# Shaping a minibinder around a tyrosine loop

A tyrosine sits in a glycine-rich loop of the target, a DUF1380 domain-containing protein from Enterobacterales. That loop, the helix after it and a helical region near the C-terminus form the site for a 90-residue minibinder. All structures and outcomes here come from computation, not experiment.

Target sequence: MYGTVNALCAKLLQQYRADELITLIVWTKEDVMAVLDGSGLTEDGAAEMLSMMDSLGGLHEYGVGEDTLRVLLDNIREQEAQTREVSVPAAALEKVLRVAGDYMRREDAEGGEGSAMRRWPYENAAIKVAQAALDK

Starting binder: SRVRFSDDAEFQASIDGNNLQILARAPSARAIRRILAEIERDEYPNVRIKVAVIRSNHDPRRYLLLFAGGIPEEAVEDIARLVAERLARQ

Modelled complex:
């Protein structure tokens, strides 16, 4: 469960009897930042990681180690990179996409159908996104 | 949206957007890493597949694979299928 101390206390009383013996293992933003020291993680990024930890299945079975937190950090940074935008003239982008499209067609011709997608999956996805933007 | 590729006891994949998680039975973490390296070498030479391979503390033959994000949607389903196929050959 993830939330404020007040919200979590309420959830615990809803899920358990008040006299039931339980053990709580608590993660804070400071704990995440300490494990990933030197990463440049902000407090807001650490809070997002705490939320993502709650979404992982089977945490009591698999635990949360540094490797897990680094995967979550990579996911946050990839998502941030995907939202950065720049403005370019449409005519310039059309020329770039023509060359990229020609390259991908050549890859398929040389390696067989589907070769371009397997060799260059990120770039094929980027071409589709850019073409969709031009078609607006 | 979540996608499942097989029934649960030996292999389960969950895809949410570009995020892939796999629960799988395997003989070792080394076997899993070998399969991932083969997929990277043979099928996706320009993709670095970053993954945390975590053994269950309840069952030493069960593993959670947490893939780093950003793998394009078209490749994510194919990678999950390839992992399932190669584990089945073990």
């Amino acid at each position: 469960m993830y939330g404020t101390v007040n919200a979590l206390c309420a959830k615990l009383l809803q899920q358990y009897r008040a006299d039931e013996l339980i053990t709580l293992i608590v993660w804070t933003k400071e704990d995440v930042m300490a494990v990933l020291d030197g990463s440049g993680l902000t407090e807001d990024g650490a809070a997002e990681m705490l939320s993502m930890m709650d979404s992982l299945g089977g945490l009591h079975e698999y635990g949360v180690g540094e490797d897990t937190l680094r995967v979550l950090l990579d996911n946050i940074r990839e998502q941030e990179a995907q939202t950065r935008e720049v403005s370019v003239p449409a005519a310039a982008l059309e020329k770039v996409l023509r060359v990229a499209g020609d390259y991908m067609r050549r890859e398929d011709a040389e390696g067989g159908e589907g070769s371009a997608m397997r060799r260059w999956p990120y770039e094929n996805a980027a071409i589709k996104v850019a073409q969709a933007a031009l078609d607006k | 949206s979540r996608v499942r590729f097989s029934d649960d006891a030996e292999f389960q994949a969950s895809i949410d957007g570009n995020n892939l998680q796999i629960l799988a039975r395997a003989p070792s973490a080394r076997a899993i890493r070998r399969i991932l390296a083969e997929i990277e070498r043979d099928e996706y030479p320009n993709v670095r597949i970053k993954v945390a391979v975590i053994r269950s503390n309840h069952d030493p033959r069960r593993y959670l694979l947490l893939f780093a994000g950003g793998i394009p949607e078209e490749a994510v389903e194919d990678i999950a299928r390839l992992v399932a196929e190669r584990l089945a050959r073990q």

Each mutant alters the binder and is compared with the incumbent, the best design so far, which it replaces only by ranking higher.

## The strands beside the tyrosine loop

What does R55Y do in the third strand, where the binder's Arg55 only grazes target Tyr62? Predicted binding is much weaker. The mutant cannot be placed reliably on the target, a result that so faint a contact does not explain.

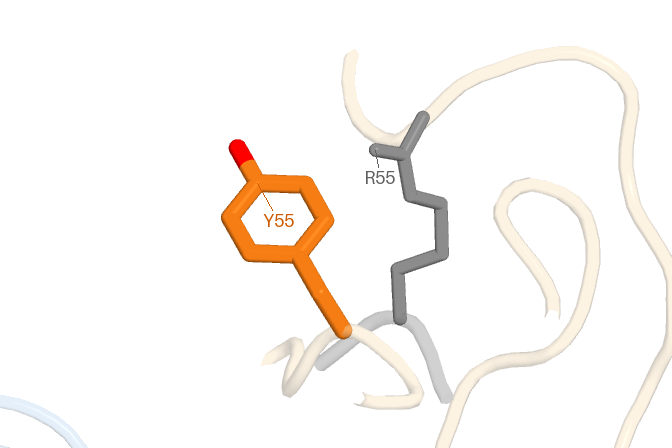
R55Y, with no target residue near enough to draw; close-ups show the old side chain in gray, the new in orange and target residues in blue. Only one of the repeated predictions is pictured each time, with dashes for its possible hydrogen bonds; a bond that most other predictions lack is treated as absent in the text.

How about R62M in the fourth strand, replacing another arginine that brushes target Tyr62? The mutant ranks lower. Its placement is also uncertain; perhaps the positive charge helps near the acidic target Glu61.

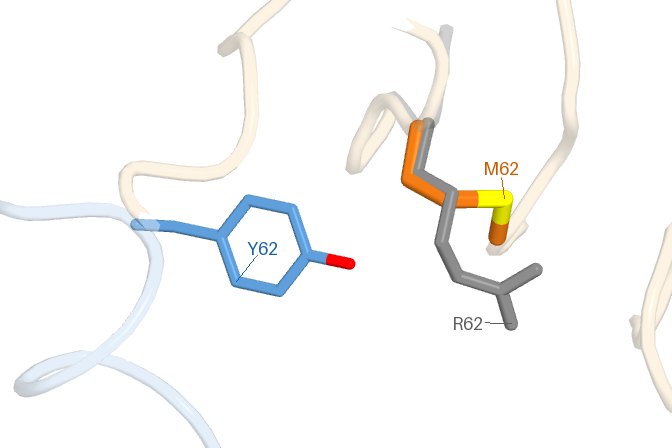
R62M beside target Tyr62.

## The binder's loops and helices

What follows from combining E43H, N57Q and A75L? The binder's Glu43 and Ala75 skim target Arg118 and Pro121 respectively, while its Asn57 hydrogen-bonds to the backbone of target Glu61. The trio is expected to reduce affinity. Leu75 reaches the proline, but Gln57 keeps only the backbone-to-backbone bond. The lost side-chain bond may matter, though no change is tested alone.

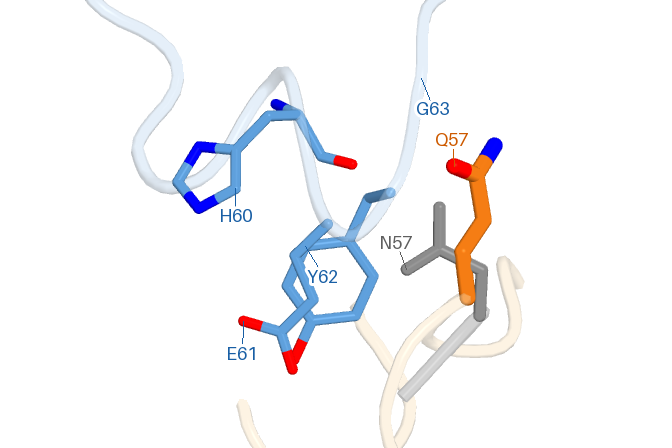
N57Q with target His60, Glu61, Tyr62 and Gly63.

Does length matter in E74D, where the binder's Glu74 rests against target Met117 and forms a salt bridge with target Lys128? The ranking is essentially unchanged. Aspartate keeps both contacts, so either acid seems to serve.

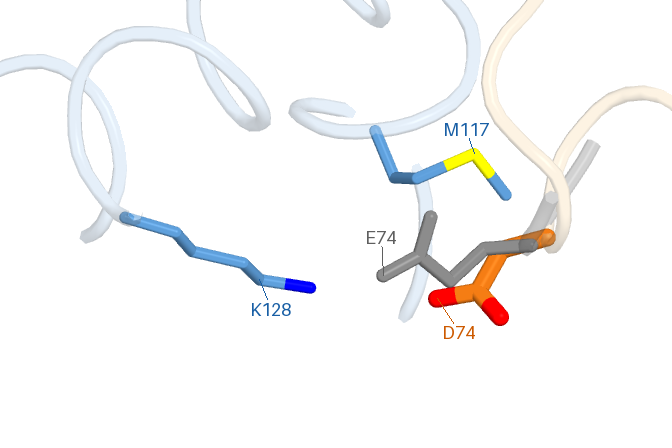
E74D with target Met117 and Lys128.

What does I71Y make of a loop isoleucine that hardly reaches target Tyr122? Predicted binding stays about level. The new ring does lie against Tyr122, but added contact alone evidently earns little.

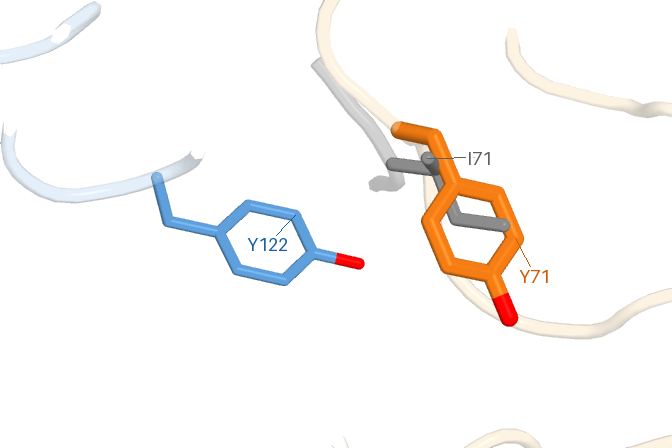
I71Y beside target Tyr122.

What happens with N46D, N57P and E74R together? The two asparagines hydrogen-bond to the backbones of target Arg119 and Glu61 respectively, and the glutamate pairs with target Lys128. The set is predicted to destabilize the complex severely. No dependable arrangement emerges. Aspartate and proline remove hydrogen-bond donors, and arginine would face a like charge, so any of them could be responsible.

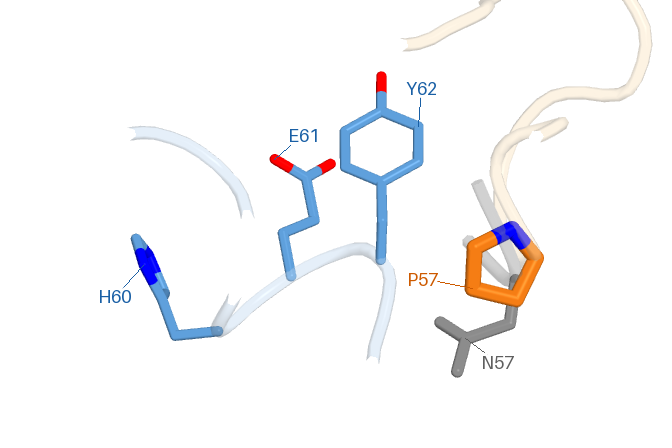
N57P with target His60, Glu61 and Tyr62.

## The face of the sheet

How does L64R fare in the fourth strand, where the leucine lies against target Tyr62? Predicted binding is much stronger, and this mutant becomes the incumbent. Arg64 keeps the tyrosine contact and hydrogen-bonds to the backbones of target Leu56 and Gly57, while the backbone of binder Phe67 gains a bond to target Asn75. Arginine probably suits the spot because its long stem can cover the ring while its tip reaches carbonyl oxygens.

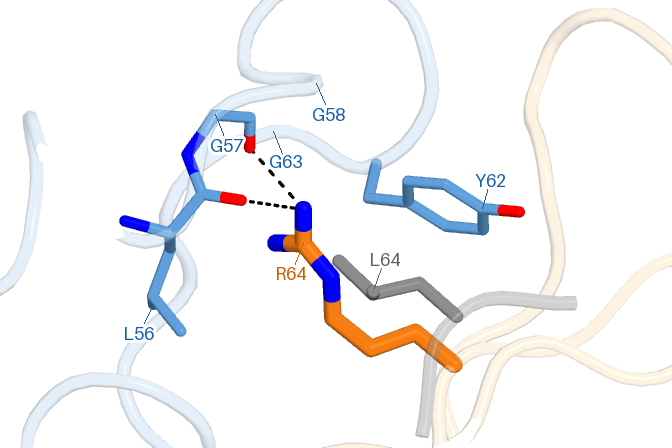
L64R with target Leu56, Gly57, Gly58, Tyr62 and Gly63.

What of K50W, A52T and Y63T together? The binder's Lys50 now forms a salt bridge with target Asp74, its Ala52 touches target Asp67, and its Tyr63 grazes target Tyr62. The mutant ranks far lower. With no trustworthy model of the complex, the lost charge, crowding and a disturbed sheet all remain possible causes.

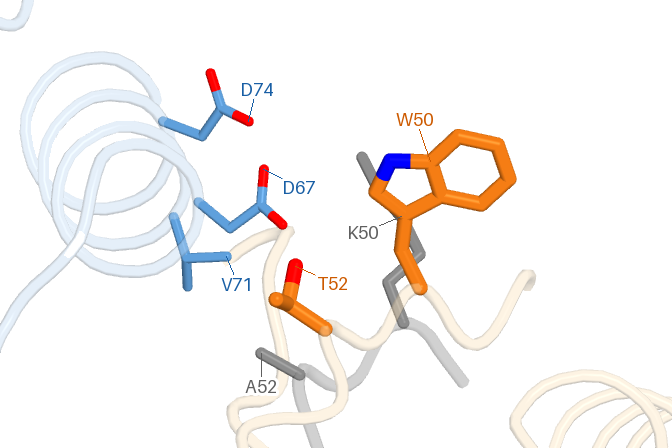
A52T and K50W with target Asp67, Val71 and Asp74.

And Y63E alone, at that same marginal contact with target Tyr62? It is expected to reduce affinity sharply. Again the binder finds no settled position. Both mutants lacking its Tyr63 fall far, hinting that the ring supports the binder's own fold.

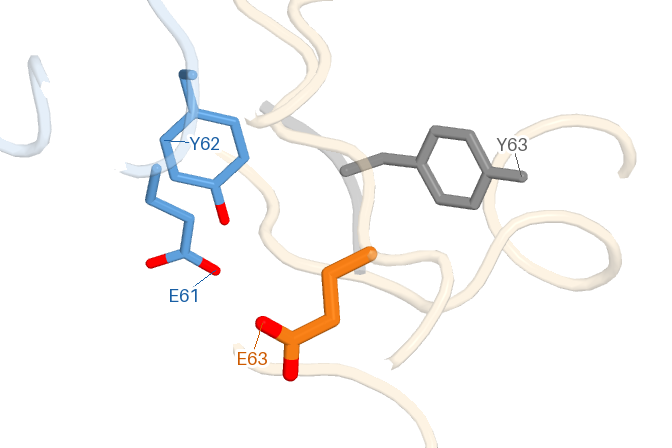
Y63E, laid onto the earlier design's pose, with target Glu61 and Tyr62.

## The second helix and the loop before it

What does I71P do, putting proline where isoleucine skims target Tyr122? It is predicted to stabilize the complex, and joins L64R in the incumbent. Proline makes little contact either, but the interface shifts: binder Asn18, Asn19 and Leu82 engage target Gln79, Leu72 and Arg118 respectively, while binder Lys50 and Ala52 let go. A reshaped loop may be the reason.

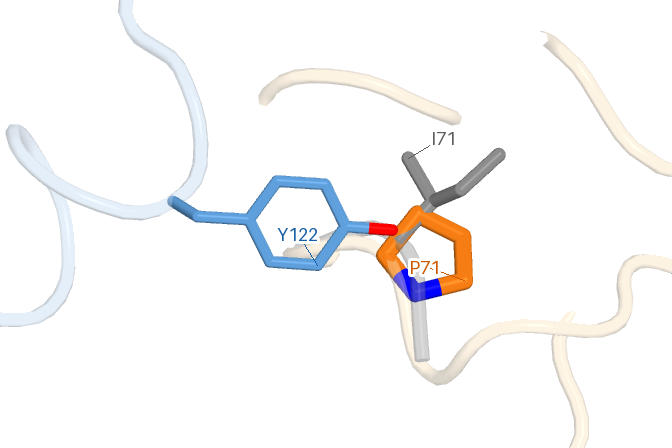
I71P beside target Tyr122.

Next, how does A75H fare, where the alanine lightly touches target Met117 and Pro121? Predicted binding is weaker. Histidine presses against the proline, but binder Asn18, Asn19 and Gln21 lose contacts as others return. The polar ring may fit these nonpolar neighbors poorly.

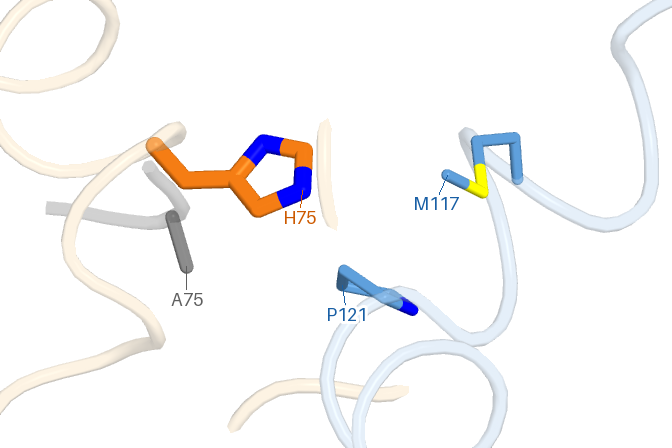
A75H with target Met117 and Pro121.

What about D78T, where the binder's Asp78 lies against target Met117 and forms a salt bridge with target Arg118? The mutant ranks far lower. Threonine holds no lasting contact, and binder Glu43 also comes away from Arg118. That arginine apparently needs an acidic partner here.

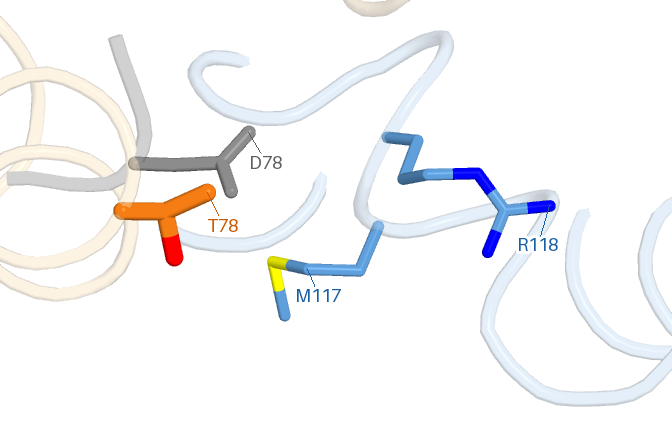
D78T with target Met117 and Arg118.

What if the alanine beside target Met117 and Pro121 becomes tryptophan, in A75W? Expected affinity hardly moves, and the incumbent stays. Trp75 covers both residues and target Tyr122, but binder Glu43 loses its salt bridge to target Arg118. Gains and losses may cancel.

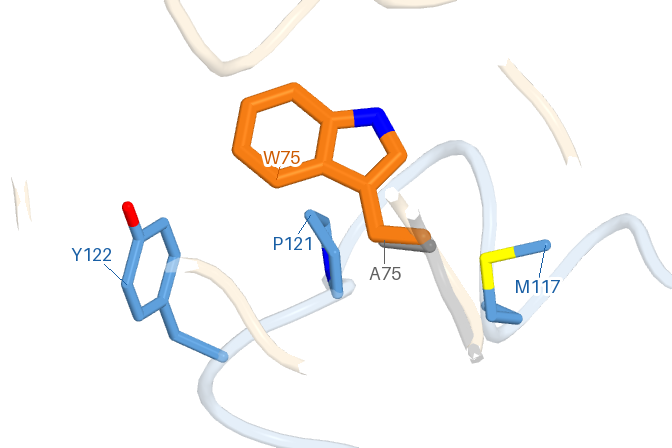
A75W with target Met117, Pro121 and Tyr122.

## The third strand and surrounding loops

How do D8A, I54N and P71L work together? The binder's Asp8 has no stable target contact, its Ile54 rests on target Tyr62, and its Pro71 grazes target Tyr122. The combination is expected to enhance affinity, and all three changes enter the incumbent. Ala8 stays clear of the target, Asn54 hydrogen-bonds to target Thr68, and Leu71 settles against Tyr122. Binder Asn57 also gains a bond to the backbone of target His60, though a few other contacts go. The credit cannot be divided among the changes.

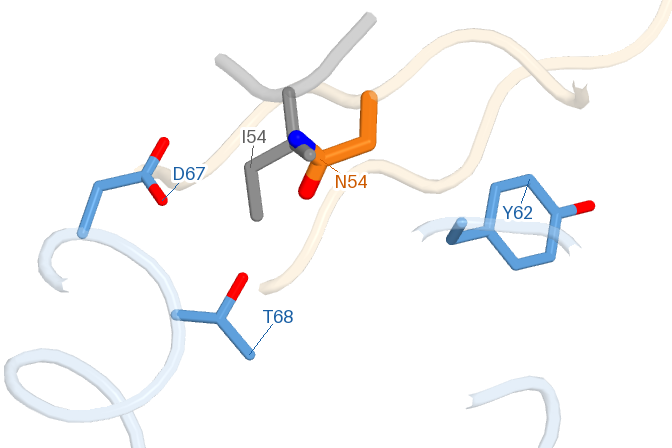
I54N with target Tyr62, Asp67 and Thr68.

Does a hydroxyl matter in A68S, where the loop alanine touches target Val71 and Asp74? The two designs rank about alike. Serine keeps only the valine contact, and the backbones of binder Gly69 and Gly70 lose bonds to target Asp74 and Asn75, at little apparent cost.

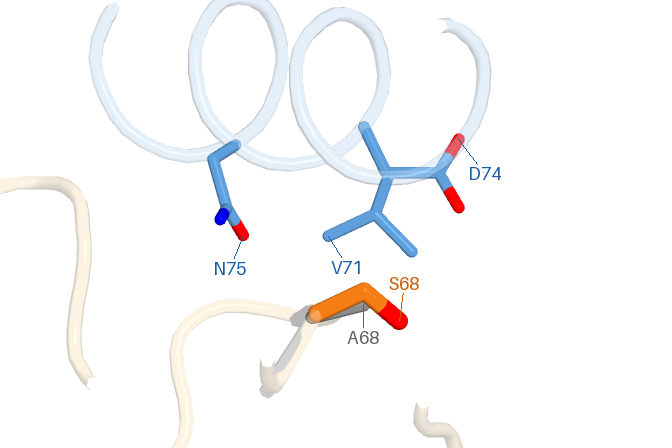
A68S with target Val71, Asp74 and Asn75.

How does R55Y behave in this incumbent, where the arginine brushes target Glu61 and Tyr62? Once more, predicted binding is much weaker. Tyrosine makes the same faint contacts, so they offer no explanation. The arginine may contribute through long-range charge or the binder's structure.

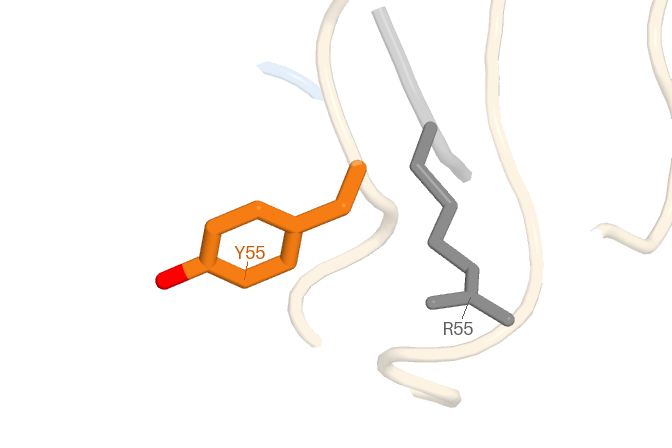
R55Y, with no target residue within drawing distance.

What does N54D do, swapping the amide bonded to target Thr68 for an acid of similar shape? It is predicted to destabilize the complex greatly. The bond survives, but binder Phe67 and Ala68 lose their hold on that target helix. Repulsion from nearby target Asp67 is a plausible cause.

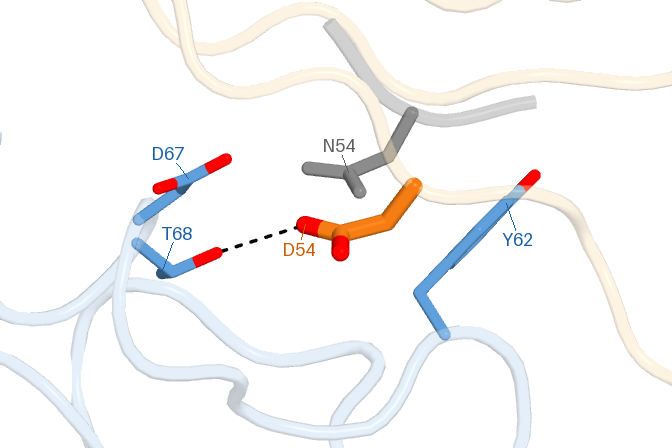
N54D with target Tyr62, Asp67 and Thr68.

What about Y44F, which removes the hydroxyl from a loop tyrosine lying against target Arg118 and Pro121? The mutant ranks far lower. Phenylalanine keeps only the arginine contact, and binder Phe67 and Ala68 again lose theirs. The hydroxyl has no evident bond to the target, so its role is unclear; it may help position the loop.

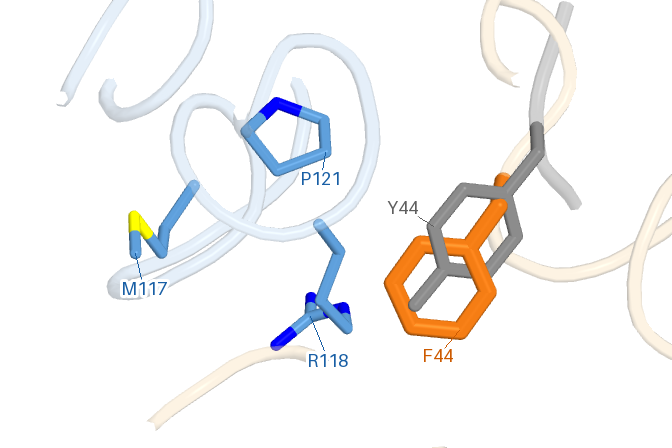
Y44F with target Met117, Arg118 and Pro121.

## The whole interface

The best design carries D8A, I54N, L64R and, by way of proline, I71L. It ranks far above the start, and its interface is modelled with confidence.

Final binder: SRVRFSDAAEFQASIDGNNLQILARAPSARAIRRILAEIERDEYPNVRIKVAVNRSNHDPRRYRLLFAGGLPEEAVEDIARLVAERLARQ

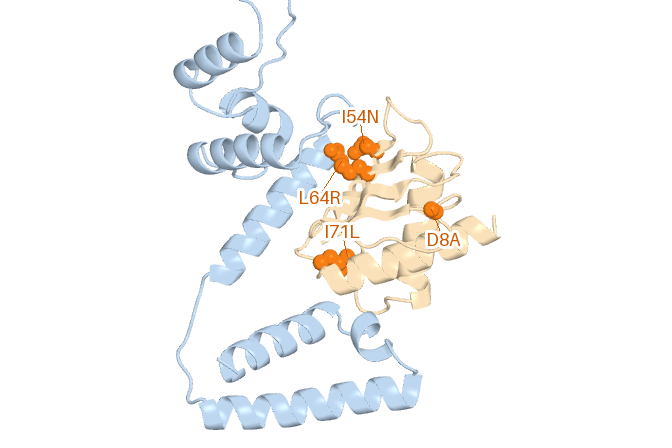
The final complex, with the target pale blue, the binder pale orange and side chains that differ from the start as orange spheres.

At the target's Tyr62 loop, the predictions favor arginine at binder position 64, the clearest single gain. In the final model it lies against target Leu56 and Tyr62, although its earlier hydrogen bonds are no longer evident. Binder Ser56, Asn57 and Arg62 hold target Glu61 through hydrogen bonds and a salt bridge.

Along the following target helix, they favor a neutral side chain at binder position 54, where asparagine bonds to target Thr68. The backbone of binder residues 67, 69 and 70 bonds to target Asn75.

Near the target's C-terminus, they favor acids: binder Asp78 facing target Arg118, joined by binder Glu43, and either acid at binder position 74 facing target Lys128. Binder Tyr44, Leu71 and Pro72 cover the target's Pro121–Tyr122 patch, while binder Asn46 bonds to the backbone of target Arg119.

The predictions disfavor an acid at binder position 54 or 63, loss of the acid at 78, and removal of Tyr44's hydroxyl. Larger side chains at 75 bring no gain. They also favor keeping the binder's Arg55, Arg62 and Tyr63, even in models where these residues scarcely meet the target.